# Minibinder substitutions against an Actinomycetes nicotinamidase-related amidase

The binder covers a surface of the Actinomycetes nicotinamidase-related amidase made largely of loops, with some helix and strand. Hydrophobic side chains lie there among arginines and glutamates. The binder has 68 residues and three helices, with helix 3 supplying most of the interface.

Target sequence: MPTMIISMTTALVLIDLMPRIIALPVAPHSGQQVLERCGRLAKAFRANDHPVVLVRVERPNVSEQPPGSDFADGLVQPDDIVVVKRTIGAFHNTDLHDQLQSRGVNTLVLAGLVTTMGVESTARAASDYGYELEFVADAMSGLAAEEHKFTIEKIFPRFGKVQNTDAYDH

Starting binder: NEYDELFEAWLKYLKELAKKGYITKEDFEKMKKVFEEYKKLAKIGDPKDAYYKFFYKIFRNVIFGVDH

Structure prediction before any mutation:
């Protein structure tokens, strides 16, 4: 029997837009291109009163995080939801699910870095929770262009809709 | 081959990460050892497979630190 989702609220979830991760030689889109497109998405979502979730990763077992472990300058706005993960996926041992549920969210729009790691791991966990999923393909990038392309074309369509940033402008 | 250029591009970025302090000198030296190991594997085996395994290992080390 299908699960009845009471709320139709959509949230944007942006994975690991942090200087030290943005600096990686990701492909096909540069870390800077991904950051800029995610900034456009966040602006559009805030303008329509949709929640924006910003996820960053911390190294376990260190007394201090390396430089570049905060969000990129200017990305965070006062009403955004911040989630800090210490694993590949954003749901494991975080309050992400609780934060989304408290706002009646039933649909996640996923973007950020990197396609086959934090983004895909988060997507698979979100699917298990019953969220509807949308993937912003040009607002992600991978360890290699071939891996990104395979995931966008063969994996993510099995979990939800694949879109580009322009679908969310306006 | 094309994978040689990709390996060298990664070494360049690892040096820049170390210069910025995004990875420690210890992290850089351990990742440099991984670079040399997989560059050798690329020469004697499948260079594409060696490059992707190298890529994955370096990414995890940048995110979580060495020994992951």
């Amino acid at each position: 029997m299908p699960t009845m989702i009471i709320s139709m609220t959509t949230a944007l979830v942006l994975i690991d837009l942090m200087p030290r991760i943005i600096a990686l030689p990701v492909a096909p889109h540069s870390g800077q291109q991904v950051l800029e497109r995610c900034g456009r998405l966040a602006k559009a979502f805030r303008a329509n009163d949709h929640p924006v979730v910003l996820v960053r990763v911390e190294r376990p077992n260190v007394s201090e995080q390396p430089p570049g472990s905060d969000f990129a300058d200017g990305l965070v706005q006062p009403d955004d939801i911040v989630v800090v993960k210490r694993t590949i996926g954003a749901f494991h041992n975080t309050d992400l699910h609780d934060q989304l549920q408290s706002r009646g969210v039933n649909t996640l729009v996923l973007a950020g870095l990197v396609t086959t790691m934090g983004v895909e791991s988060t997507a698979r966990a979100a699917s298990d929770y019953g969220y509807e999923l949308e993937f912003v393909a040009d607002a992600m990038s991978g360890l290699a262009a071939e891996e990104h392309k395979f995931t966008i074309e063969k994996i993510f369509p099995r979990f939800g809709k694949v879109q580009n940033t322009d679908a969310y402008d306006h | 081959n094309e994978y040689d250029e990709l390996f060298e591009a990664w070494l360049k970025y690892l040096k820049e990460l170390a210069k910025k302090g995004y990875i420690t000198k210890e992290d850089f030296e351990k990742m440099k050892k991984v670079f040399e190991e997989y560059k050798k594997l690329a020469k004697i085996g499948d260079p594409k497979d060696a490059y992707y395994k190298f890529f994955y290992k370096i990414f995890r080390n940048v995110i979580f630190g060495v020994d992951h």

Nothing here is assayed: all structures and effects on binding are a model's predictions. Each step is compared with the parent sequence, meaning the best design so far.

## Step 1: I to V at position 63

From what the model says, this substitution likely has no effect on binding. In helix 3, valine keeps isoleucine's backbone hydrogen bond to target R20 and its contacts with target I21 and V57, so the extra carbon seems dispensable. The parent sequence keeps I63.

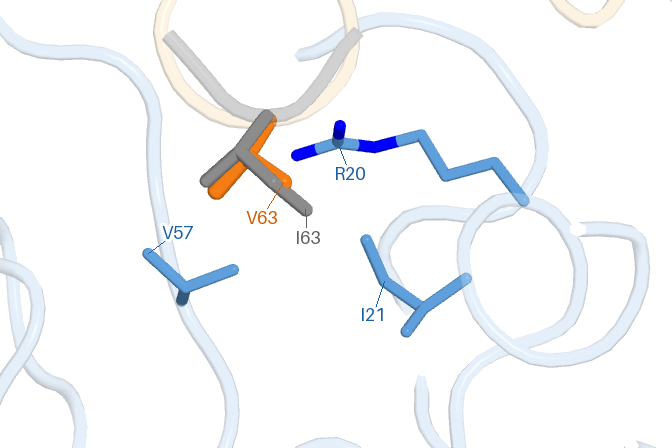
I to V at position 63, with the old side chain gray, the new one orange, and target R20, I21 and V57 blue. These views use one predicted model apiece and draw its polar contacts as dashes; a bond that most other predictions lack is treated as absent in the text.

## Step 2: W to V at position 10, V to W at position 62, G to Y at position 65

This combination is flagged as probably looser than the parent sequence in the model, and is dropped. In the parent, binder W10 in helix 1 lies against target L24 and P25, binder V62 also meets that leucine, and binder G65 grazes target R59. The variant cannot be placed reliably. Lost packing or crowding could be responsible, but no single substitution can be blamed.

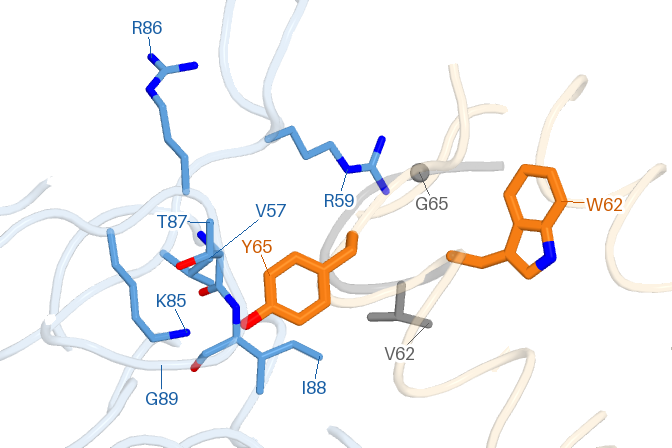
V to W at position 62 and G to Y at position 65, overlaid on the parent's pose near target V57, R59 and K85 to G89.

## Step 3: L to M at position 17

The methionine variant is predicted to bind no differently from the parent sequence. Binder L17, in helix 1, only brushes target R20, A23 and L24. The longer, flexible methionine rests against R20 and A23, but the closer contact brings no evident benefit, and leucine stays.

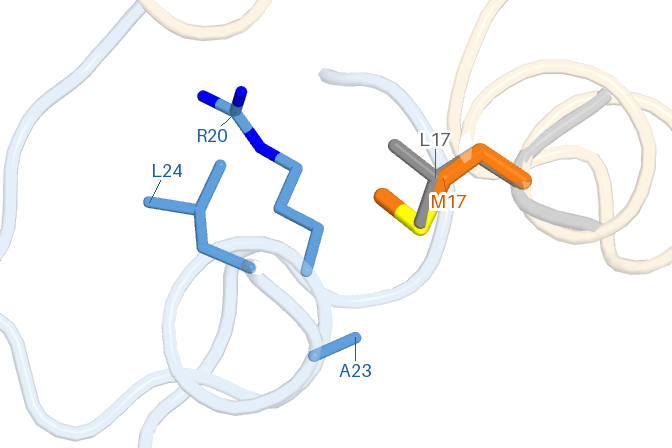
L to M at position 17, with target R20, A23 and L24.

## Step 4: D to R at position 27

This variant is expected to show weaker binding than the parent sequence. Binder D27, in helix 2, forms a salt bridge with target R59, and with arginine there the model finds no dependable pose. Repulsion between the two positive side chains is a plausible cause. Aspartate stays.

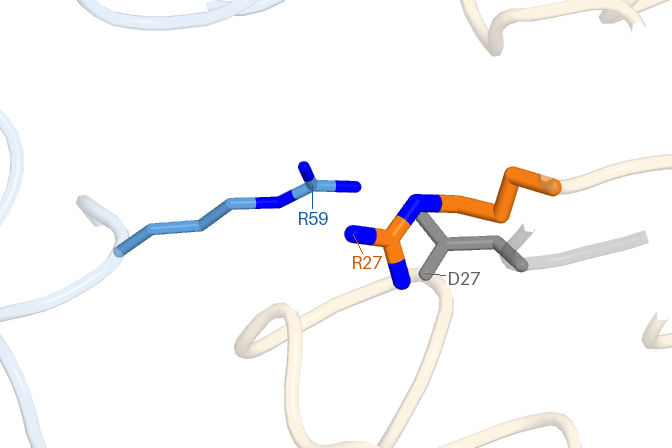
D to R at position 27, with target R59.

## Step 5: Y to D at position 22, F to M at position 59, N to H at position 61

Together these substitutions compromise predicted affinity and are not kept. In the parent sequence, binder loop residue Y22 lies across target P19, R20, A23, P67 and G68. Binder F59 nestles among target L24, V114, M117 and L143, and binder N61 has a backbone hydrogen bond to target R59. The variant's placement is uncertain. Removing an aromatic ring from that hydrophobic cluster may be costly, though this step does not isolate it.

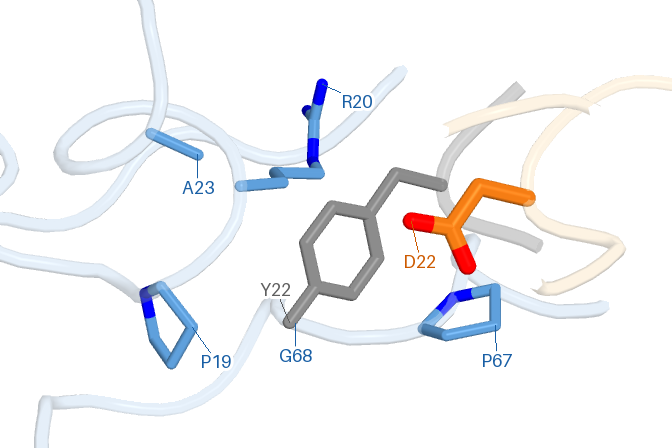
Y to D at position 22, with target P19, R20, A23, P67 and G68.

## Step 6: Y to N at position 13

Against the target, the asparagine form is modelled as on a par with the parent sequence. Either side chain reaches target P25 from helix 1, suggesting that the ring is unnecessary. Binder L17 gains contact with target A23, while binder K48 loses its salt bridge to target E146. The parent is unchanged.

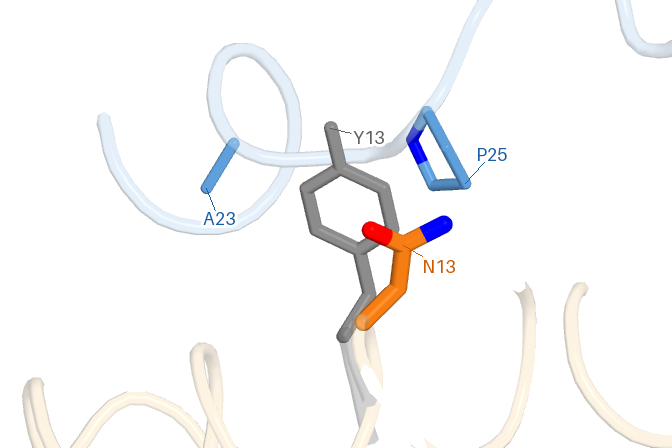
Y to N at position 13, with target A23 and P25.

## Step 7: G to Y at position 21, D to Q at position 27, G to D at position 65

According to the model, this set likely diminishes binding, and it is left behind. In the parent sequence, binder G21 skims target P66 and P67, and binder G65 skims target R59. Replacing these glycines may strain their loops, while glutamine removes the charge that binder D27 pairs with target R59. With no reliable pose, the cause stays open.

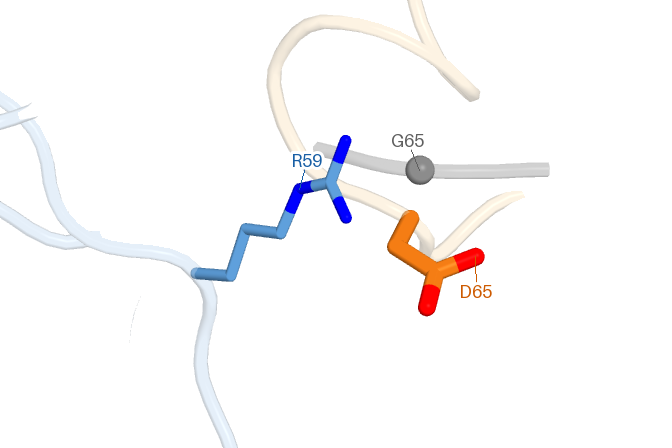
G to D at position 65, with target R59.

## Step 8: F to L at position 64

The prediction flags leucine as probably looser than the parent sequence. Binder F64, at the end of helix 3, sits against target V57, T87 and I88, whereas the variant has no trustworthy placement. Leucine is hydrophobic too, but may fill this patch less well than a broad, flat ring. Phenylalanine stays.

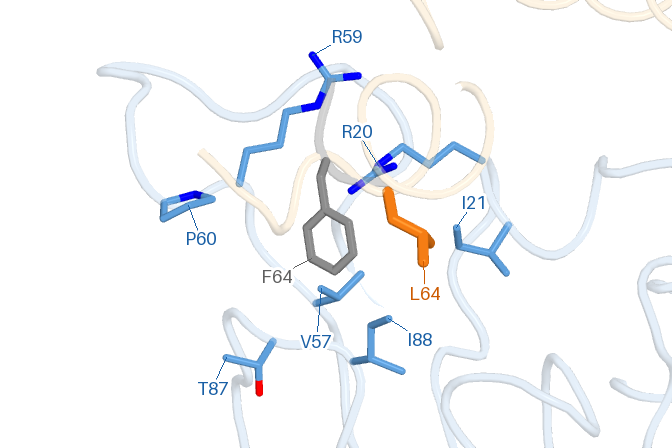
F to L at position 64, with target residues including V57, T87 and I88.

## Step 9: V to Q at position 62

The glutamine variant is computed to be a weaker binder than the parent sequence and is dropped. Binder V62, in helix 3, touches target L24 and makes a backbone hydrogen bond to target R20. No clear pose emerges for the variant, but a longer, polar side chain probably suits the neighbouring leucine poorly.

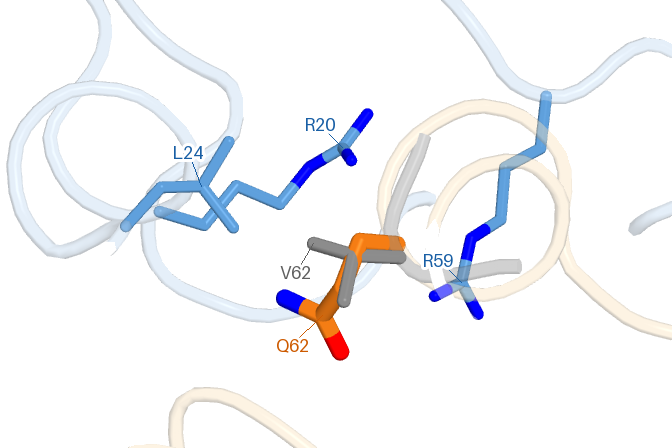
V to Q at position 62, with target R20, L24 and R59.

## Step 10: F to G at position 64

The glycine variant is expected to show far weaker binding than the parent sequence. It cannot be positioned with confidence, and it has no side chain to offer target V57, T87 and I88. Glycine may also loosen the helix end. Both effects would fit a larger penalty than leucine's, and F64 remains.

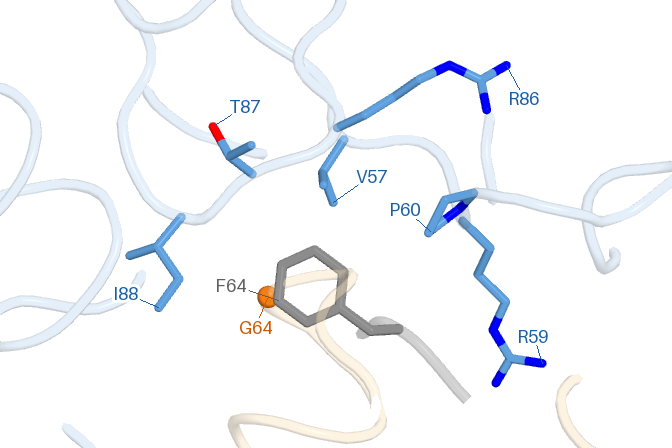
F to G at position 64, overlaid on the parent's pose near target V57, R86, T87 and I88.

## Step 11: D to E at position 27

This substitution spares predicted affinity. Glutamate keeps the negative charge but makes only glancing contact with target R59, so the salt bridge itself appears optional. Other changes may offset one another: binder Y13 and Y52 gain hydrogen bonds to the target's R20 backbone and E147 respectively, while contacts with target A23, M117 and E146 are lost. The parent sequence keeps D27.

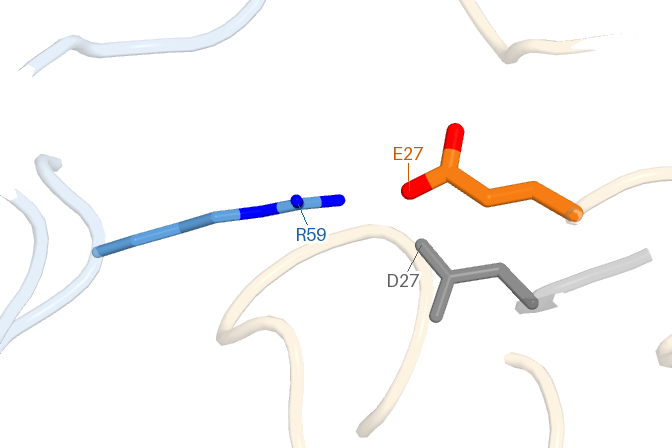
D to E at position 27, with target R59.

## Step 12: Y to S at position 22

Against the target, the serine form is predicted to perform better than the parent sequence. Tyrosine's broad contact with target P19, R20, A23, P67 and G68 gives way to a hydrogen bond to the P67 backbone and a backbone hydrogen bond to target R59. Binder Y13 also bonds to the backbone of target R20, while binder D27 loses its salt bridge.

A small hydroxyl side chain may let the loop settle where it can form hydrogen bonds that the ring prevents. S22 is carried forward.

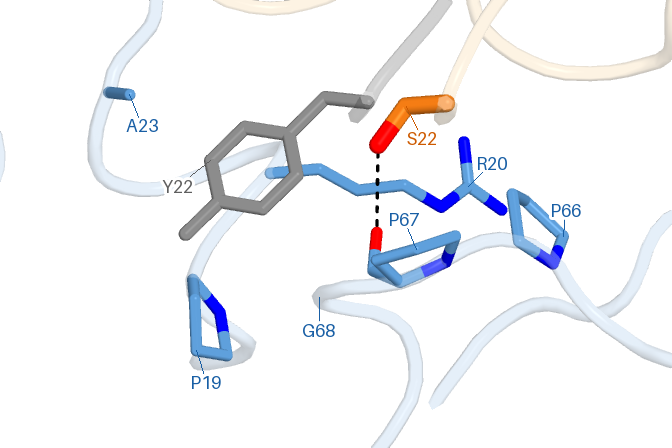
Y to S at position 22, with target P19, R20, A23 and P66 to G68.

## Step 13: Y to W at position 51

From what the model says, tryptophan likely leaves binding unchanged. Binder Y51, in helix 3, hydrogen-bonds to the backbone of target L143, while tryptophan lacks the hydroxyl and finds no lasting contact. Binder K48 and Y52 also lose their hold on target E146 and A144 respectively. The contacts do not explain why these losses are tolerated. Y51 stays.

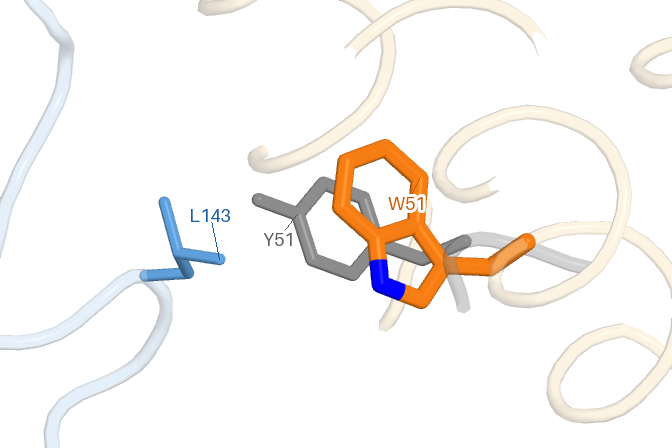
Y to W at position 51, with target L143.

## Step 14: F to E at position 64

The model flags glutamate as probably far looser than the parent sequence. Binder F64 here rests on target V57, R86, T87 and I88, and the variant yields no credible pose. Despite the nearby arginine, burying a carboxylate on this largely nonpolar patch is likely expensive. The substitution is dropped.

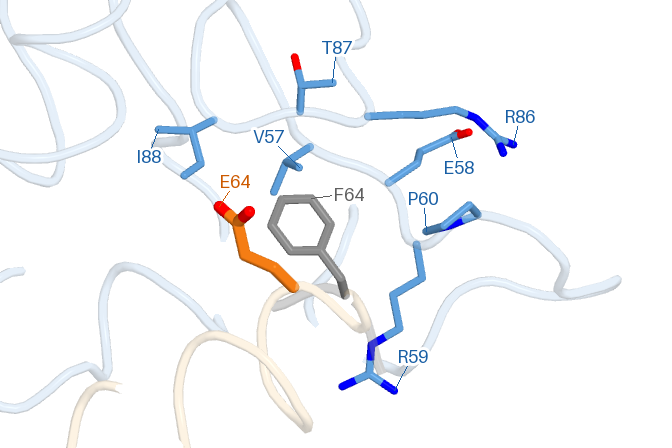
F to E at position 64, overlaid on the parent's pose near target V57, R59, R86, T87 and I88.

## Step 15: Y to A at position 13, Y to H at position 56, I to V at position 63

This variant is predicted to be a far stronger binder than the parent sequence. In helix 3, binder Y56 has no persistent contact in the parent, whereas H56 lies against target L143 and E147 and hydrogen-bonds to the glutamate. Binder A13 gives up tyrosine's bond to the target R20 backbone and most of its packing along target A23 to P25. Binder V63 keeps target R20 and V57 but loses I21 and R59.

Elsewhere, binder W10, L17 and V62 gain contact with target L143, R20 and L24 respectively, although V62 loses a backbone bond to target R59. The smaller side chains may let the helices seat more closely. Histidine is a tempting explanation, but it is not tested alone. All three substitutions are carried forward.

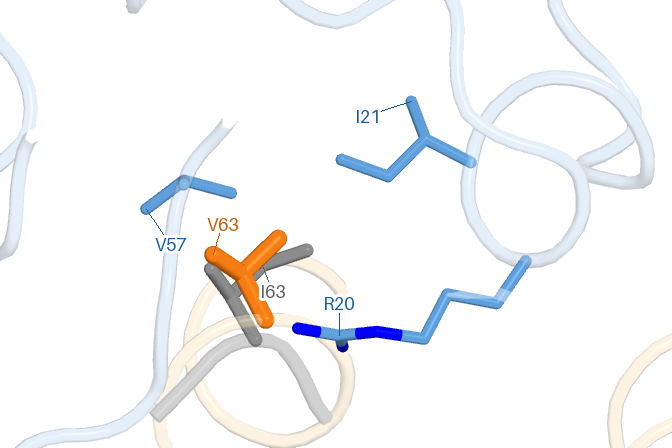
I to V at position 63, with target R20, I21 and V57.

## Step 16: L to D at position 17, K to R at position 48, F to L at position 64

This variant is expected to bind far more weakly than the parent sequence and is not kept. Binder D17 loses leucine's contact with target R20, while binder R48 preserves the salt bridge to target E146. Binder L64 reaches target T87 and I88 but no longer V57, and binder H56 loses its bond to target E147. Leucine at 64 probably contributes, given step 8, and a charge at 17 may add to the cost.

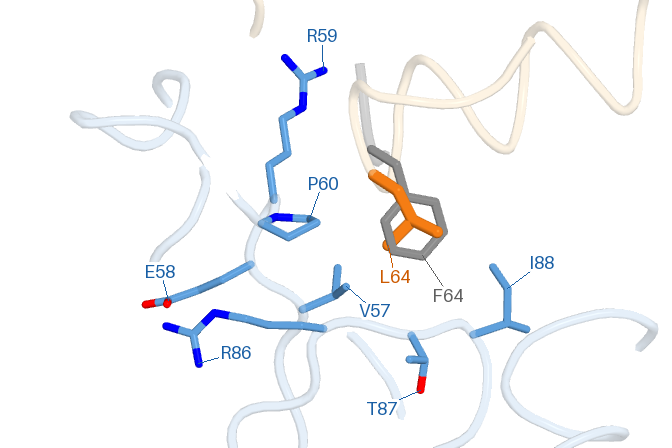
F to L at position 64, with target V57 to P60 and R86 to I88.

## Step 17: Y to A at position 51, F to Y at position 64, G to D at position 65

These substitutions severely compromise predicted affinity and are discarded. In the parent sequence, binder Y51 has no stable contact, binder F64 covers target V57, T87 and I88, and binder G65 just reaches target R59. The variant's pose is unresolved. A buried hydroxyl at 64 or lost flexibility at 65 could matter, but the effects cannot be separated.

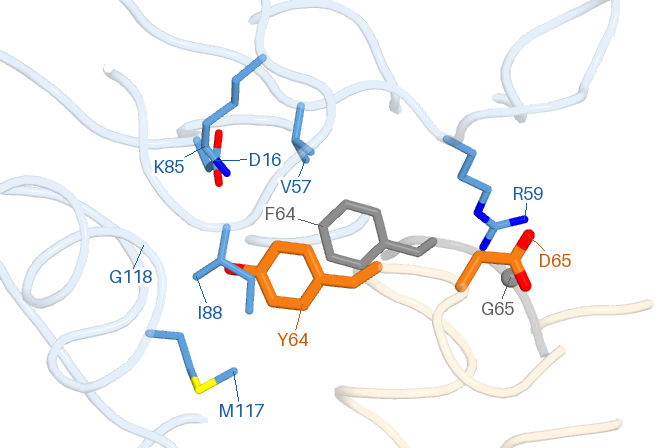
F to Y at position 64 and G to D at position 65, with target residues including D16, V57, R59 and I88.

## Step 18: F to S at position 55

Against the target, the serine form is computed to perform better than the parent sequence. Binder F55, in helix 3, contacts target L143 and A144, and serine keeps only L143. However, binder Y51 regains its bond to that leucine's backbone, binder H56 meets target M117, and binder V62 recovers its backbone bond to target R59. Removing the ring may give the rest of the helix room to engage. S55 is kept.

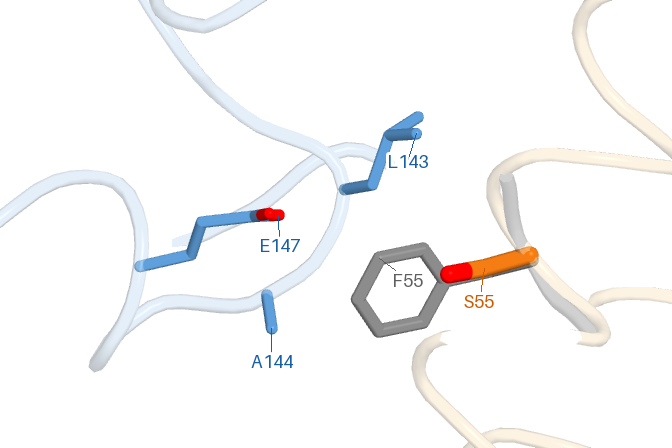
F to S at position 55, with target L143, A144 and E147.

## The resulting design

The best design is the variant from step 18: NEYDELFEAWLKALKELAKKGSITKEDFEKMKKVFEEYKKLAKIGDPKDAYYKFSHKIFRNVVFGVDH

It differs from the start by S22, A13, H56, V63 and S55. It is predicted to bind far better than the start, and its interface is modelled with confidence.

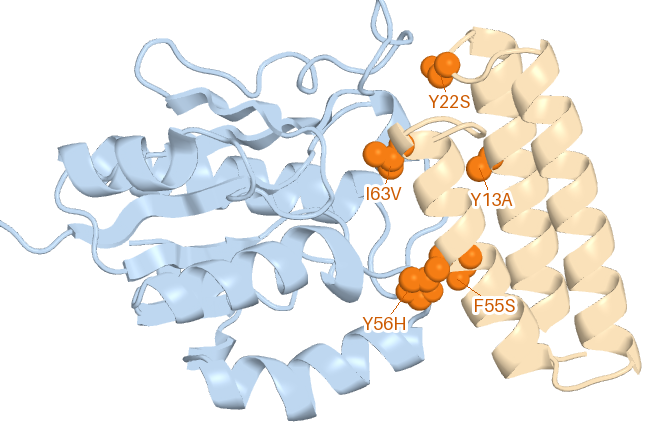
The whole final complex, with the target pale blue, the binder pale orange, and side chains that differ from the start as orange spheres.

## What this target wants from a binder

The predictions favor a hydrophobic end to helix 3. The clearest preference is for binder F64 against target V57, T87 and I88, where leucine is worse and glycine or glutamate much worse. Binder position 62 prefers valine to glutamine, and 63 accepts valine or isoleucine; both make backbone hydrogen bonds to target R20. Binder W10 and F59 cover the patch around target L24 and L143, and binder L17 rests on target R20. These three seem worth keeping nonpolar, though the evidence against replacing them comes only from combined substitutions.

Around this core, the predictions favor smaller side chains: serine at binder position 22 by the target P67 backbone, serine at 55 by target L143, and A13, H56 and V63 as a group. The salt bridges from binder D27 and K48 appear dispensable. Avoid a positive charge at 27, facing target R59, and bulky rings at 22 and 55. Treat binder G65 cautiously, since every combination that replaces it is predicted to bind less well.